# Reshaping an antibody's interface with a DUF1541 protein

The target is a DUF1541 domain-containing protein from Melissococcus plutonius, and the sequence here may be just one domain of it. Its binding site combines strands, neighboring loops and a short helical stretch. The binder is an antibody Fv, made of heavy and light variable domains.

Target: MGKLKVGDQVILKADHMPGMKGAKASIIAAKLSNVYQITYTPTNGDSQVTHHKWIIQEEIRKAPKENYLLPSGYEFTCLATHMPHMYLSKAIIENGRFDIAYQVVYEPVNGGGKLMQHKWFIDEEFDMPK

Starting antibody: VH: EVQLQESGPSLVKPSQTLSLTCSVTGDSITSNYWSWIRKFPGNKLEYMGYIDLDGGTLYHPSLKSRISITRDTSKNQHYLQLSSVTTEDTATYYCANLLRDYWGEGTLVTVSA VL: DIVLTQSPATLSVTPGDSVSLSCRASQSIDNKLHWYQQKSHESPRLLIKYADERVSGIPSRFSGSGSGTDFTLSINSVETEDFGMYFCQQAYSFSRTFGGGTKLEIK

A model of the two together, with the target as the first chain:
Amino acid sequence: MGKLKVGDQVILKADHMPGMKGAKASIIAAKLSNVYQITYTPTNGDSQVTHHKWIIQEEIRKAPKENYLLPSGYEFTCLATHMPHMYLSKAIIENGRFDIAYQVVYEPVNGGGKLMQHKWFIDEEFDMPK
Amino acid sequence: EVQLQESGPSLVKPSQTLSLTCSVTGDSITSNYWSWIRKFPGNKLEYMGYIDLDGGTLYHPSLKSRISITRDTSKNQHYLQLSSVTTEDTATYYCANLLRDYWGEGTLVTVSA
Amino acid sequence: DIVLTQSPATLSVTPGDSVSLSCRASQSIDNKLHWYQQKSHESPRLLIKYADERVSGIPSRFSGSGSGTDFTLSINSVETEDFGMYFCQQAYSFSRTFGGGTKLEIK
Repeated sequence: MGKLKVGDQVILKADHMPGMKGAKASIIAAKLSNVYQITYTPTNGDSQVTHHKWIIQEEIRKAPKENYLLPSGYEFTCLATHMPHMYLSKAIIENGRFDIAYQVVYEPVNGGGKLMQHKWFIDEEFDMPK
Repeated sequence: EVQLQESGPSLVKPSQTLSLTCSVTGDSITSNYWSWIRKFPGNKLEYMGYIDLDGGTLYHPSLKSRISITRDTSKNQHYLQLSSVTTEDTATYYCANLLRDYWGEGTLVTVSA
Repeated sequence: DIVLTQSPATLSVTPGDSVSLSCRASQSIDNKLHWYQQKSHESPRLLIKYADERVSGIPSRFSGSGSGTDFTLSINSVETEDFGMYFCQQAYSFSRTFGGGTKLEIK
């Protein structure tokens, strides 16, 4: 039975970061928003990062307050700090959906026990622990 | 297992306020957002609005002046109020969780003098 | 509001036939279209999300296609349990709208 709330334990199916897939995680925040997969150009001059999942509407500079999804190809300045060199990067919407975005704390697989935080996930990126 | 159940009067007079309760079991209403949808005679569905995890609401523009969605987290219930009803508000009313595809059974509300 | 126009209004078929149901949006909604089934005296059930993603547990005879303004739900080899109403719903705008429905009935 898939009930997801703050405090729940989950297994990460997503592989956004090294060691993430299969990691044990706890949900520490949940927020209803537009969630987007993006392409962004790191501010340090590194090559574009494609297919980054997920940022939320609130992390898009000067986003319209309209209650609709921004279309694919929409260009924006990213306010997210999820990854190095992401803040203030130029970015483009690849895909979006109206969903609940989750923040977790997790122990990366083979990460030596160090706890990491990451945002944002959607519920499809979780499995239930056995 | 998540279950939703609508309850409230089946008959409401014109100009009155239609009031319905959605009782949720198997999930906390603060874990998701919850919608009201109605089905008119003739099988037309209308999305009415939602209440989210934090109690924020969004209403369909055509209903904005008449609709209120509220909740009581201690009872794990959310509520629909629709003011100034007319016979055109006669419909089956559903509460639903659209992310998980959970729907109540629906309750028919007839607005008649 | 985004208007969804479903056609045909009624589709009469014999079990085993294959059918296609149409949904047309009044503006581009990207792939943000869902398909629901509603049988008599039951609540709606989600079949397809985001135009072509079949929901877990939905039989493989159901499939969806399309993007932009034109969308299709296909049912390969209709079974007797498939008769009922089918609605499309746009999830592009928070003020979601539904199509008028297609009734799938036995010939």

Numbering is sequential along each chain rather than by an antibody scheme. However plausible they look, all structures and binding effects here are computed, not measured.

At the start, the heavy chain covers a hydrophobic patch formed by target A30, L32, F98 and I100. The light chain meets the target loop carrying N67 and L69, while heavy R100 and light K49 form salt bridges with target D123 and E124. Each round is compared with the reference, the best design so far.

## Round 1: heavy Y102R

If you make heavy Y102R, predicted binding goes up. Neither tyrosine nor arginine at this CDR-H3 position holds a steady contact with the target, and heavy D27 loses its contact with target K3. The contacts do not explain the gain. The change enters the reference.

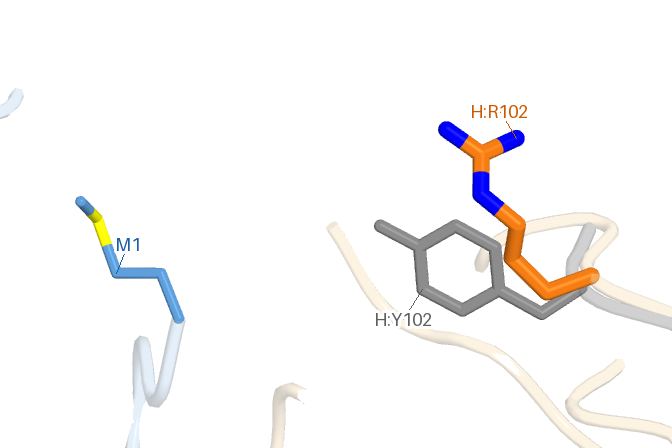
Heavy Y102R is shown with target M1, with the old side chain gray, the new one orange and target residues blue. Here and below, any dashes link polar atoms that lie close in one sampled model; the text follows the consensus of the predictions, so the two can differ.

## Round 2: light A91S

Swap in light A91S and the model gives a weaker binder. Both residues merely graze target L69 from CDR-L3, although heavy D27 regains target K3. The added hydroxyl may lack a good partner, but the contacts show no clear cause. Alanine stays.

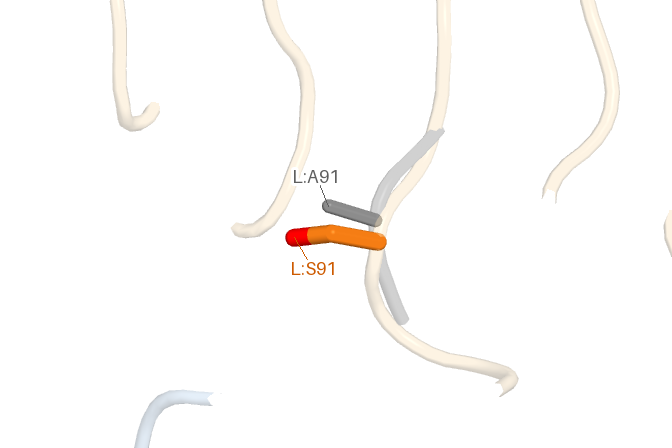
Light A91S is shown with no target residue close enough to be drawn.

## Round 3: heavy S31R, light Y50M and light S93A

Heavy S31R, light Y50M and light S93A are evaluated together, and the predicted result is a far looser binder. In the reference, heavy S31 skims target L4, K5, I100 and Y102, light Y50 rests against target R97, and light S93 hydrogen-bonds to the backbone of target N67.

The variant has no reliable pose. Placing arginine near a lysine, or removing the ring or the hydroxyl, could each be costly, but their effects cannot be separated. All three changes are dropped.

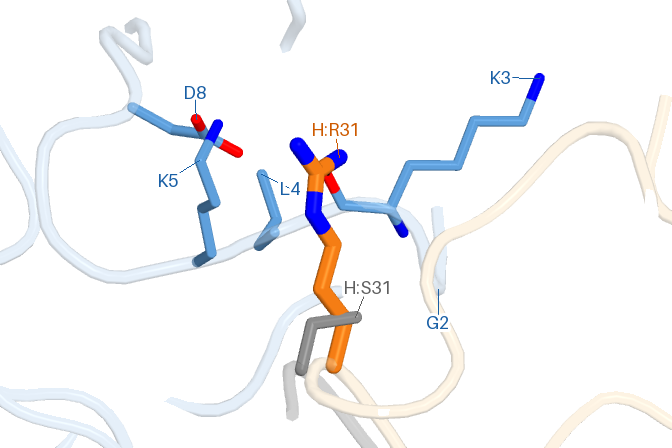
Heavy S31R is shown with target G2, K3, L4, K5 and D8.

## Round 4: light Y92P

As I read it, light Y92P is a predicted gain for binding. The CDR-L3 tyrosine lies against target Y68 and L69 and hydrogen-bonds to the L69 backbone. Proline keeps the Y68 contact and the backbone-to-backbone bond with L69, but gives up the rest.

Elsewhere, light Y50 gains a bond to the target F98 backbone, and heavy D27 meets target K3 again. Light K32 and S93 lose bonds to the target backbone, and light F94 leaves target N34. Proline may stiffen the loop in a useful shape, though the contacts are mixed. This becomes the reference.

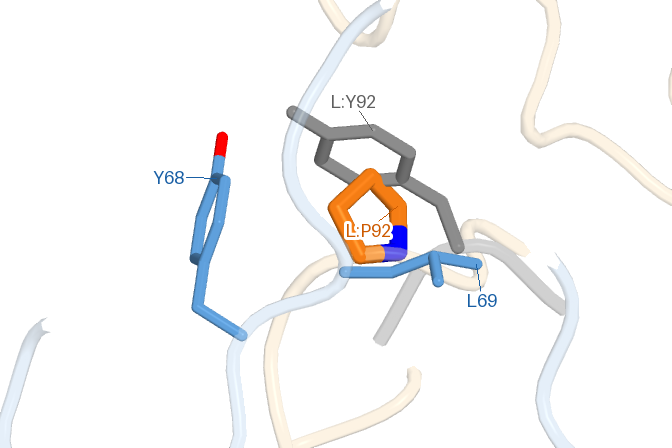
Light Y92P is shown with target Y68 and L69.

## Round 5: heavy L53I, heavy L58F and light D30S

For heavy L53I, heavy L58F and light D30S, the computed verdict is strongly unfavorable. Beforehand, heavy L53 in CDR-H2 sits against target A30 and I100, and heavy L58 touches target N67. Light D30 in CDR-L1 contacts target P71 and hydrogen-bonds to the S72 backbone.

The model cannot place the variant with confidence. Altered branching, extra bulk or the lost carboxylate might be responsible. The reference stands.

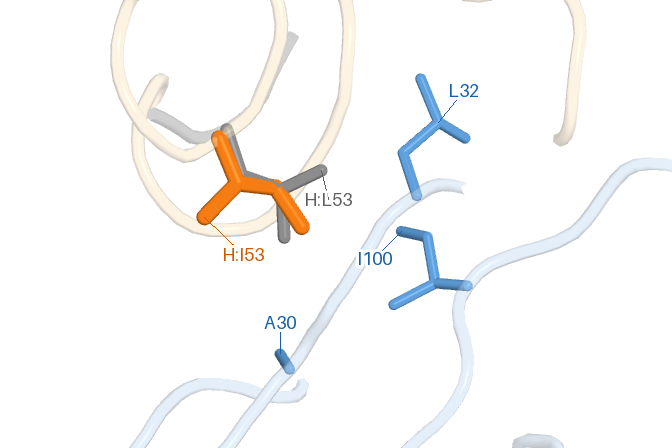
Heavy L53I is shown with target A30, L32 and I100.

## Round 6: heavy Y50F

If you make heavy Y50F, predicted binding goes down. Either ring at this CDR-H2 position lies against target L32 and F98. The missing hydroxyl therefore seems to matter, although the contacts do not reveal why. Tyrosine is retained.

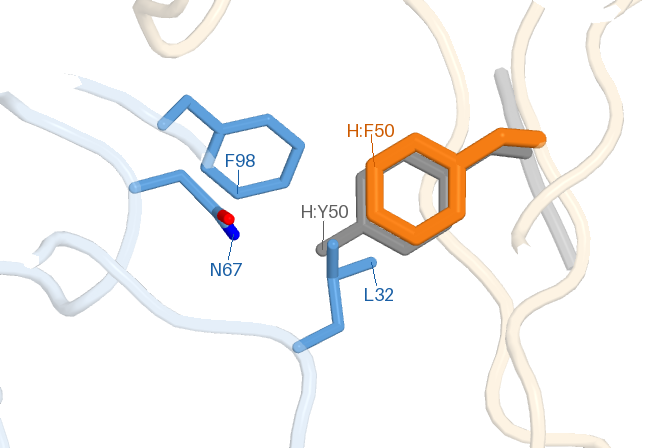
Heavy Y50F is shown with target L32, N67 and F98.

## Round 7: light S93V

Swap in light S93V and the antibody is expected to bind much like the reference. Serine and valine both touch target Y68, while heavy R100 loses its salt bridge with target D123. Serine's bond to target N67 is already absent in this reference, which may be why its hydroxyl is dispensable. The change is not kept.

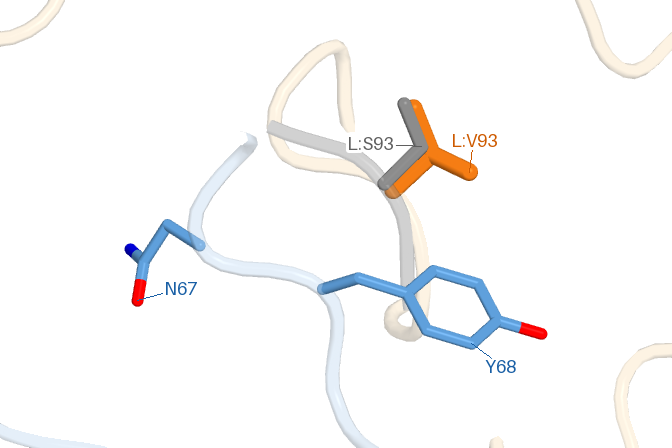
Light S93V is shown with target N67 and Y68.

## Round 8: light P92D

Light P92D is evaluated next, and it gives a looser binder in the model. Aspartate preserves the backbone bond with target L69 but loses the Y68 contact. Light I2 picks up Y68, yet light D30, Y50 and F94 lose contacts with target P71, F98 and E66, respectively.

A carboxylate probably suits the largely nonpolar surface of target Y68 and L69 less well than a proline or tyrosine ring does. Proline stays.

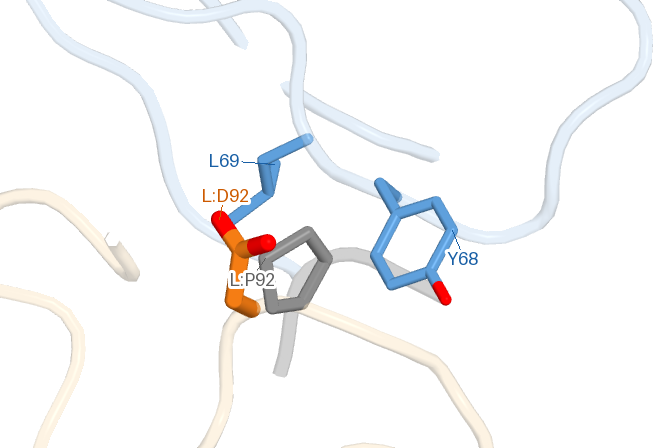
Light P92D is shown with target Y68 and L69.

## Round 9: light K32S, P92Y and F94R

To my eye, light K32S, P92Y and F94R together are a computed gain. In CDR-L1, K32 contacts target L69 and G96 and hydrogen-bonds to N95, whereas serine only brushes L69 and G96. The returning Y92 recovers its packing and extra hydrogen bond with target L69.

Light F94 touches only target E66. Arginine forms a salt bridge with E66, hydrogen-bonds to N34 and the backbones of E66 and N67, and lies against E66, N67 and F98. Its long stem and charged tip seem well matched to this mixed surface. Light K49 also no longer sits close to the like-charged target R97, while light Y50 loses its bond to target F98.

No single change can take the credit, and all three enter the reference.

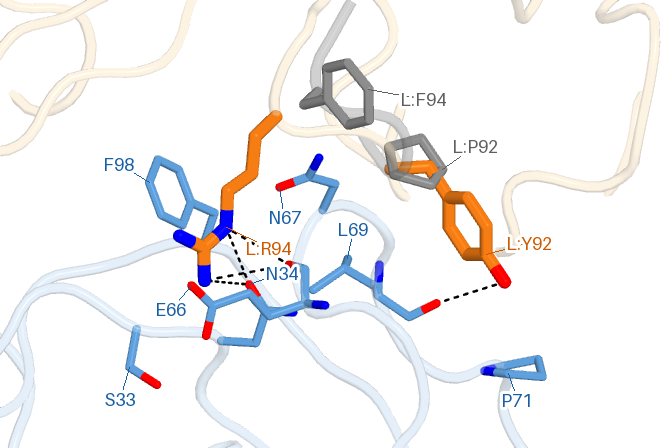
Light F94R and P92Y are shown with target S33, N34, E66, N67, L69, P71 and F98, with the old binder laid onto the new pose.

## Round 10: light R94P

Looking at light R94P, the predicted verdict is unfavorable. Proline touches target N67 and Y68 but loses arginine's salt bridge and hydrogen bonds. Light Y92 also loses a bond to target L69, and light K49 is again close to target R97.

Proline has neither a charge nor a backbone NH to donate. The result suggests that arginine's polar network is valuable, although a change in loop shape could contribute. Arginine stays.

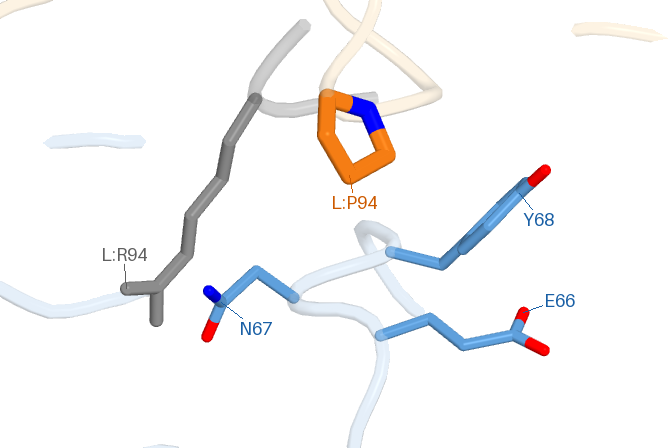
Light R94P is shown with target E66, N67 and Y68, with the old binder laid onto the new pose.

## Round 11: heavy D27W

If you make heavy D27W, predicted binding stays about level. Both side chains touch target K3 from CDR-H1, and light R94 loses its packing against target E66. This edge of the site appears indifferent to the size and charge of heavy residue 27. The reference is unchanged.

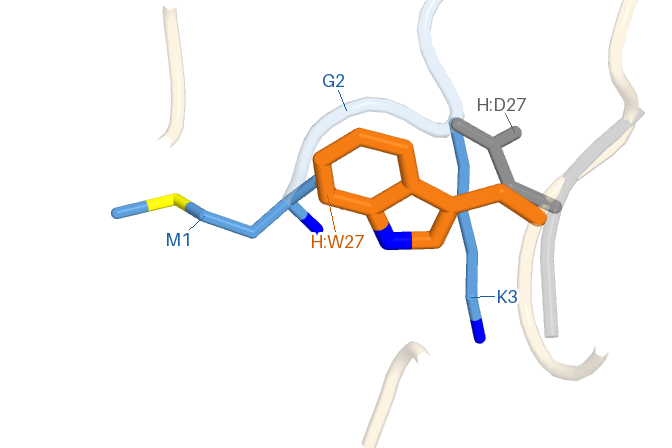
Heavy D27W is shown with target M1, G2 and K3.

## Round 12: heavy L99K

Swap in heavy L99K and the modelled antibody binds about as well as the reference. Leucine in CDR-H3 rests against target D99 and I100. Lysine gives up I100 but forms salt bridges with target D99 and D123. The new attraction may simply offset the lost hydrophobic contact and the cost of stripping water from charges. Leucine is kept.

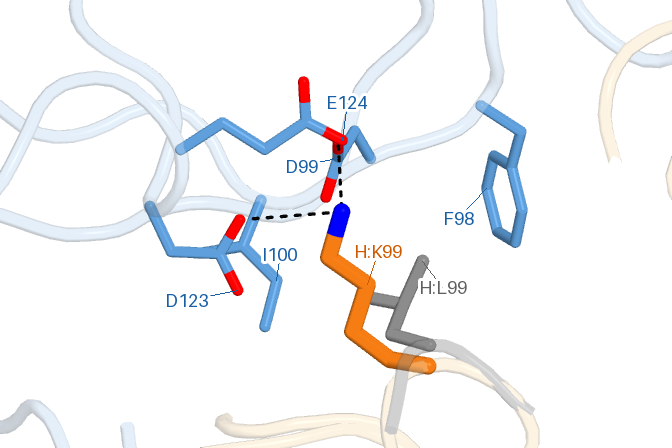
Heavy L99K is shown with target F98, D99, I100, D123 and E124.

## Round 13: heavy D27N

Heavy D27N is evaluated here, and the predicted binding is about as tight as the reference's. Aspartate's contact with target K3 fades to a glancing touch on M1, G2 and K3, and light R94 again loses packing against target E66. As with tryptophan, removing the charge seems to matter little. Aspartate remains.

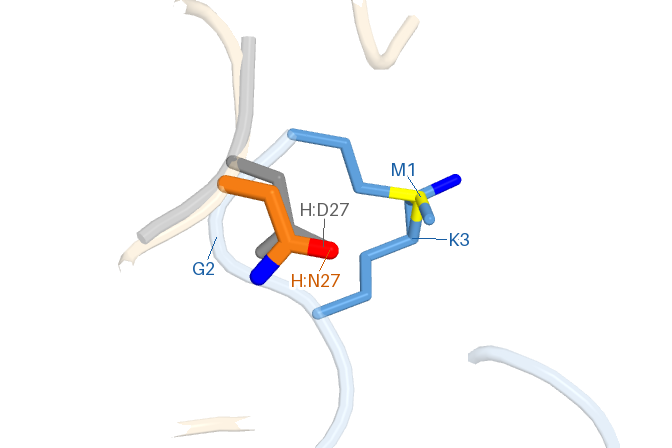
Heavy D27N is shown with target M1, G2 and K3.

## Round 14: heavy N32H, L53H and L99M

In my reading, heavy N32H, L53H and L99M amount to a large predicted loss. Heavy H32 keeps asparagine's contact with target I100, and heavy M99 keeps leucine's with target D99 and I100. Heavy H53, however, leaves target A30 and I100 for L32, which heavy Y50 no longer touches.

A polar ring may disturb the fit over this hydrophobic patch, but the change at heavy 53 is not tested alone. The set is discarded.

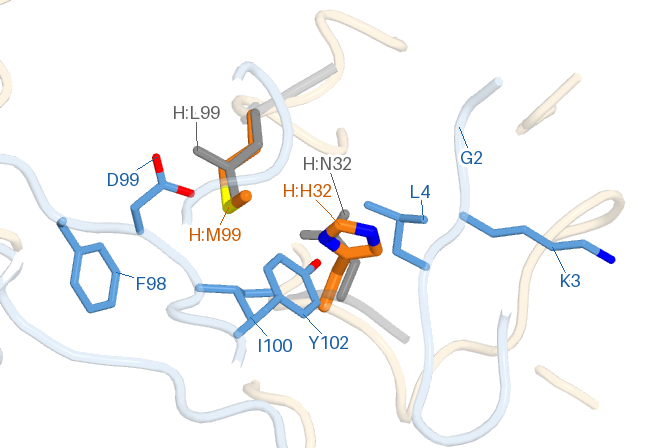
Heavy L99M and N32H are shown with target G2, K3, L4, F98, D99, I100 and Y102.

## Round 15: light E53D

For light E53D, the computed verdict is neutral. Glutamate in CDR-L2 forms a salt bridge with target R97, while the shorter aspartate makes no lasting contact. Heavy R100 meanwhile gains contacts with target M1 and G2. Either these compensate or the bridge contributes little. Glutamate stays.

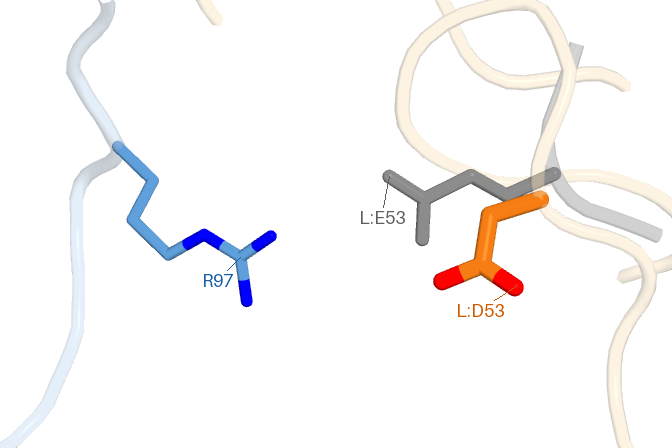
Light E53D is shown with target R97.

## The resulting design

The best design is the one from round 9. It differs from the start by heavy Y102R, light K32S and light F94R, with light 92 back to tyrosine. It is predicted to bind far better than the starting antibody, and its interface is modelled with confidence.

Final antibody: VH: EVQLQESGPSLVKPSQTLSLTCSVTGDSITSNYWSWIRKFPGNKLEYMGYIDLDGGTLYHPSLKSRISITRDTSKNQHYLQLSSVTTEDTATYYCANLLRDRWGEGTLVTVSA VL: DIVLTQSPATLSVTPGDSVSLSCRASQSIDNSLHWYQQKSHESPRLLIKYADERVSGIPSRFSGSGSGTDFTLSINSVETEDFGMYFCQQAYSRSRTFGGGTKLEIK

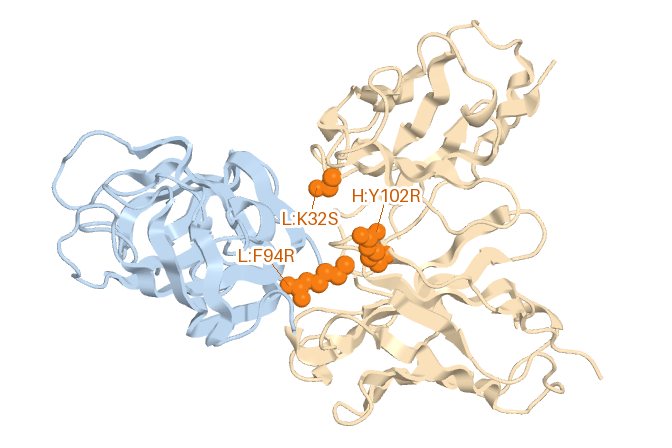
The whole final complex is shown with the target pale blue, the binder pale orange and side chains that differ from the start as orange spheres.

## What this target wants

The predictions favor aromatic and aliphatic cover for the hydrophobic patch: heavy Y33 and Y50 against target L32 and F98, and heavy L53 against target A30 and I100. Heavy 50 does better with its hydroxyl. Both variants that replace heavy L53 fare far worse, though each carries other changes.

Along the target loop from E66 to L69, the models favor arginine at light 94, where it reaches E66 and N34, and a tyrosine or proline ring at light 92. Aspartate at light 92, proline at light 94 and serine at light 91 are best avoided. Arginine is preferred to tyrosine at heavy 102, for reasons the contacts leave open.

Heavy 27, heavy 99, light 53 and light 93 each tolerate the single substitutions tried. Salt bridges to target R97, D99 and D123 can come or go with little predicted effect, so the safer course is to preserve the hydrophobic cover and the hydrogen-bond network of CDR-L3.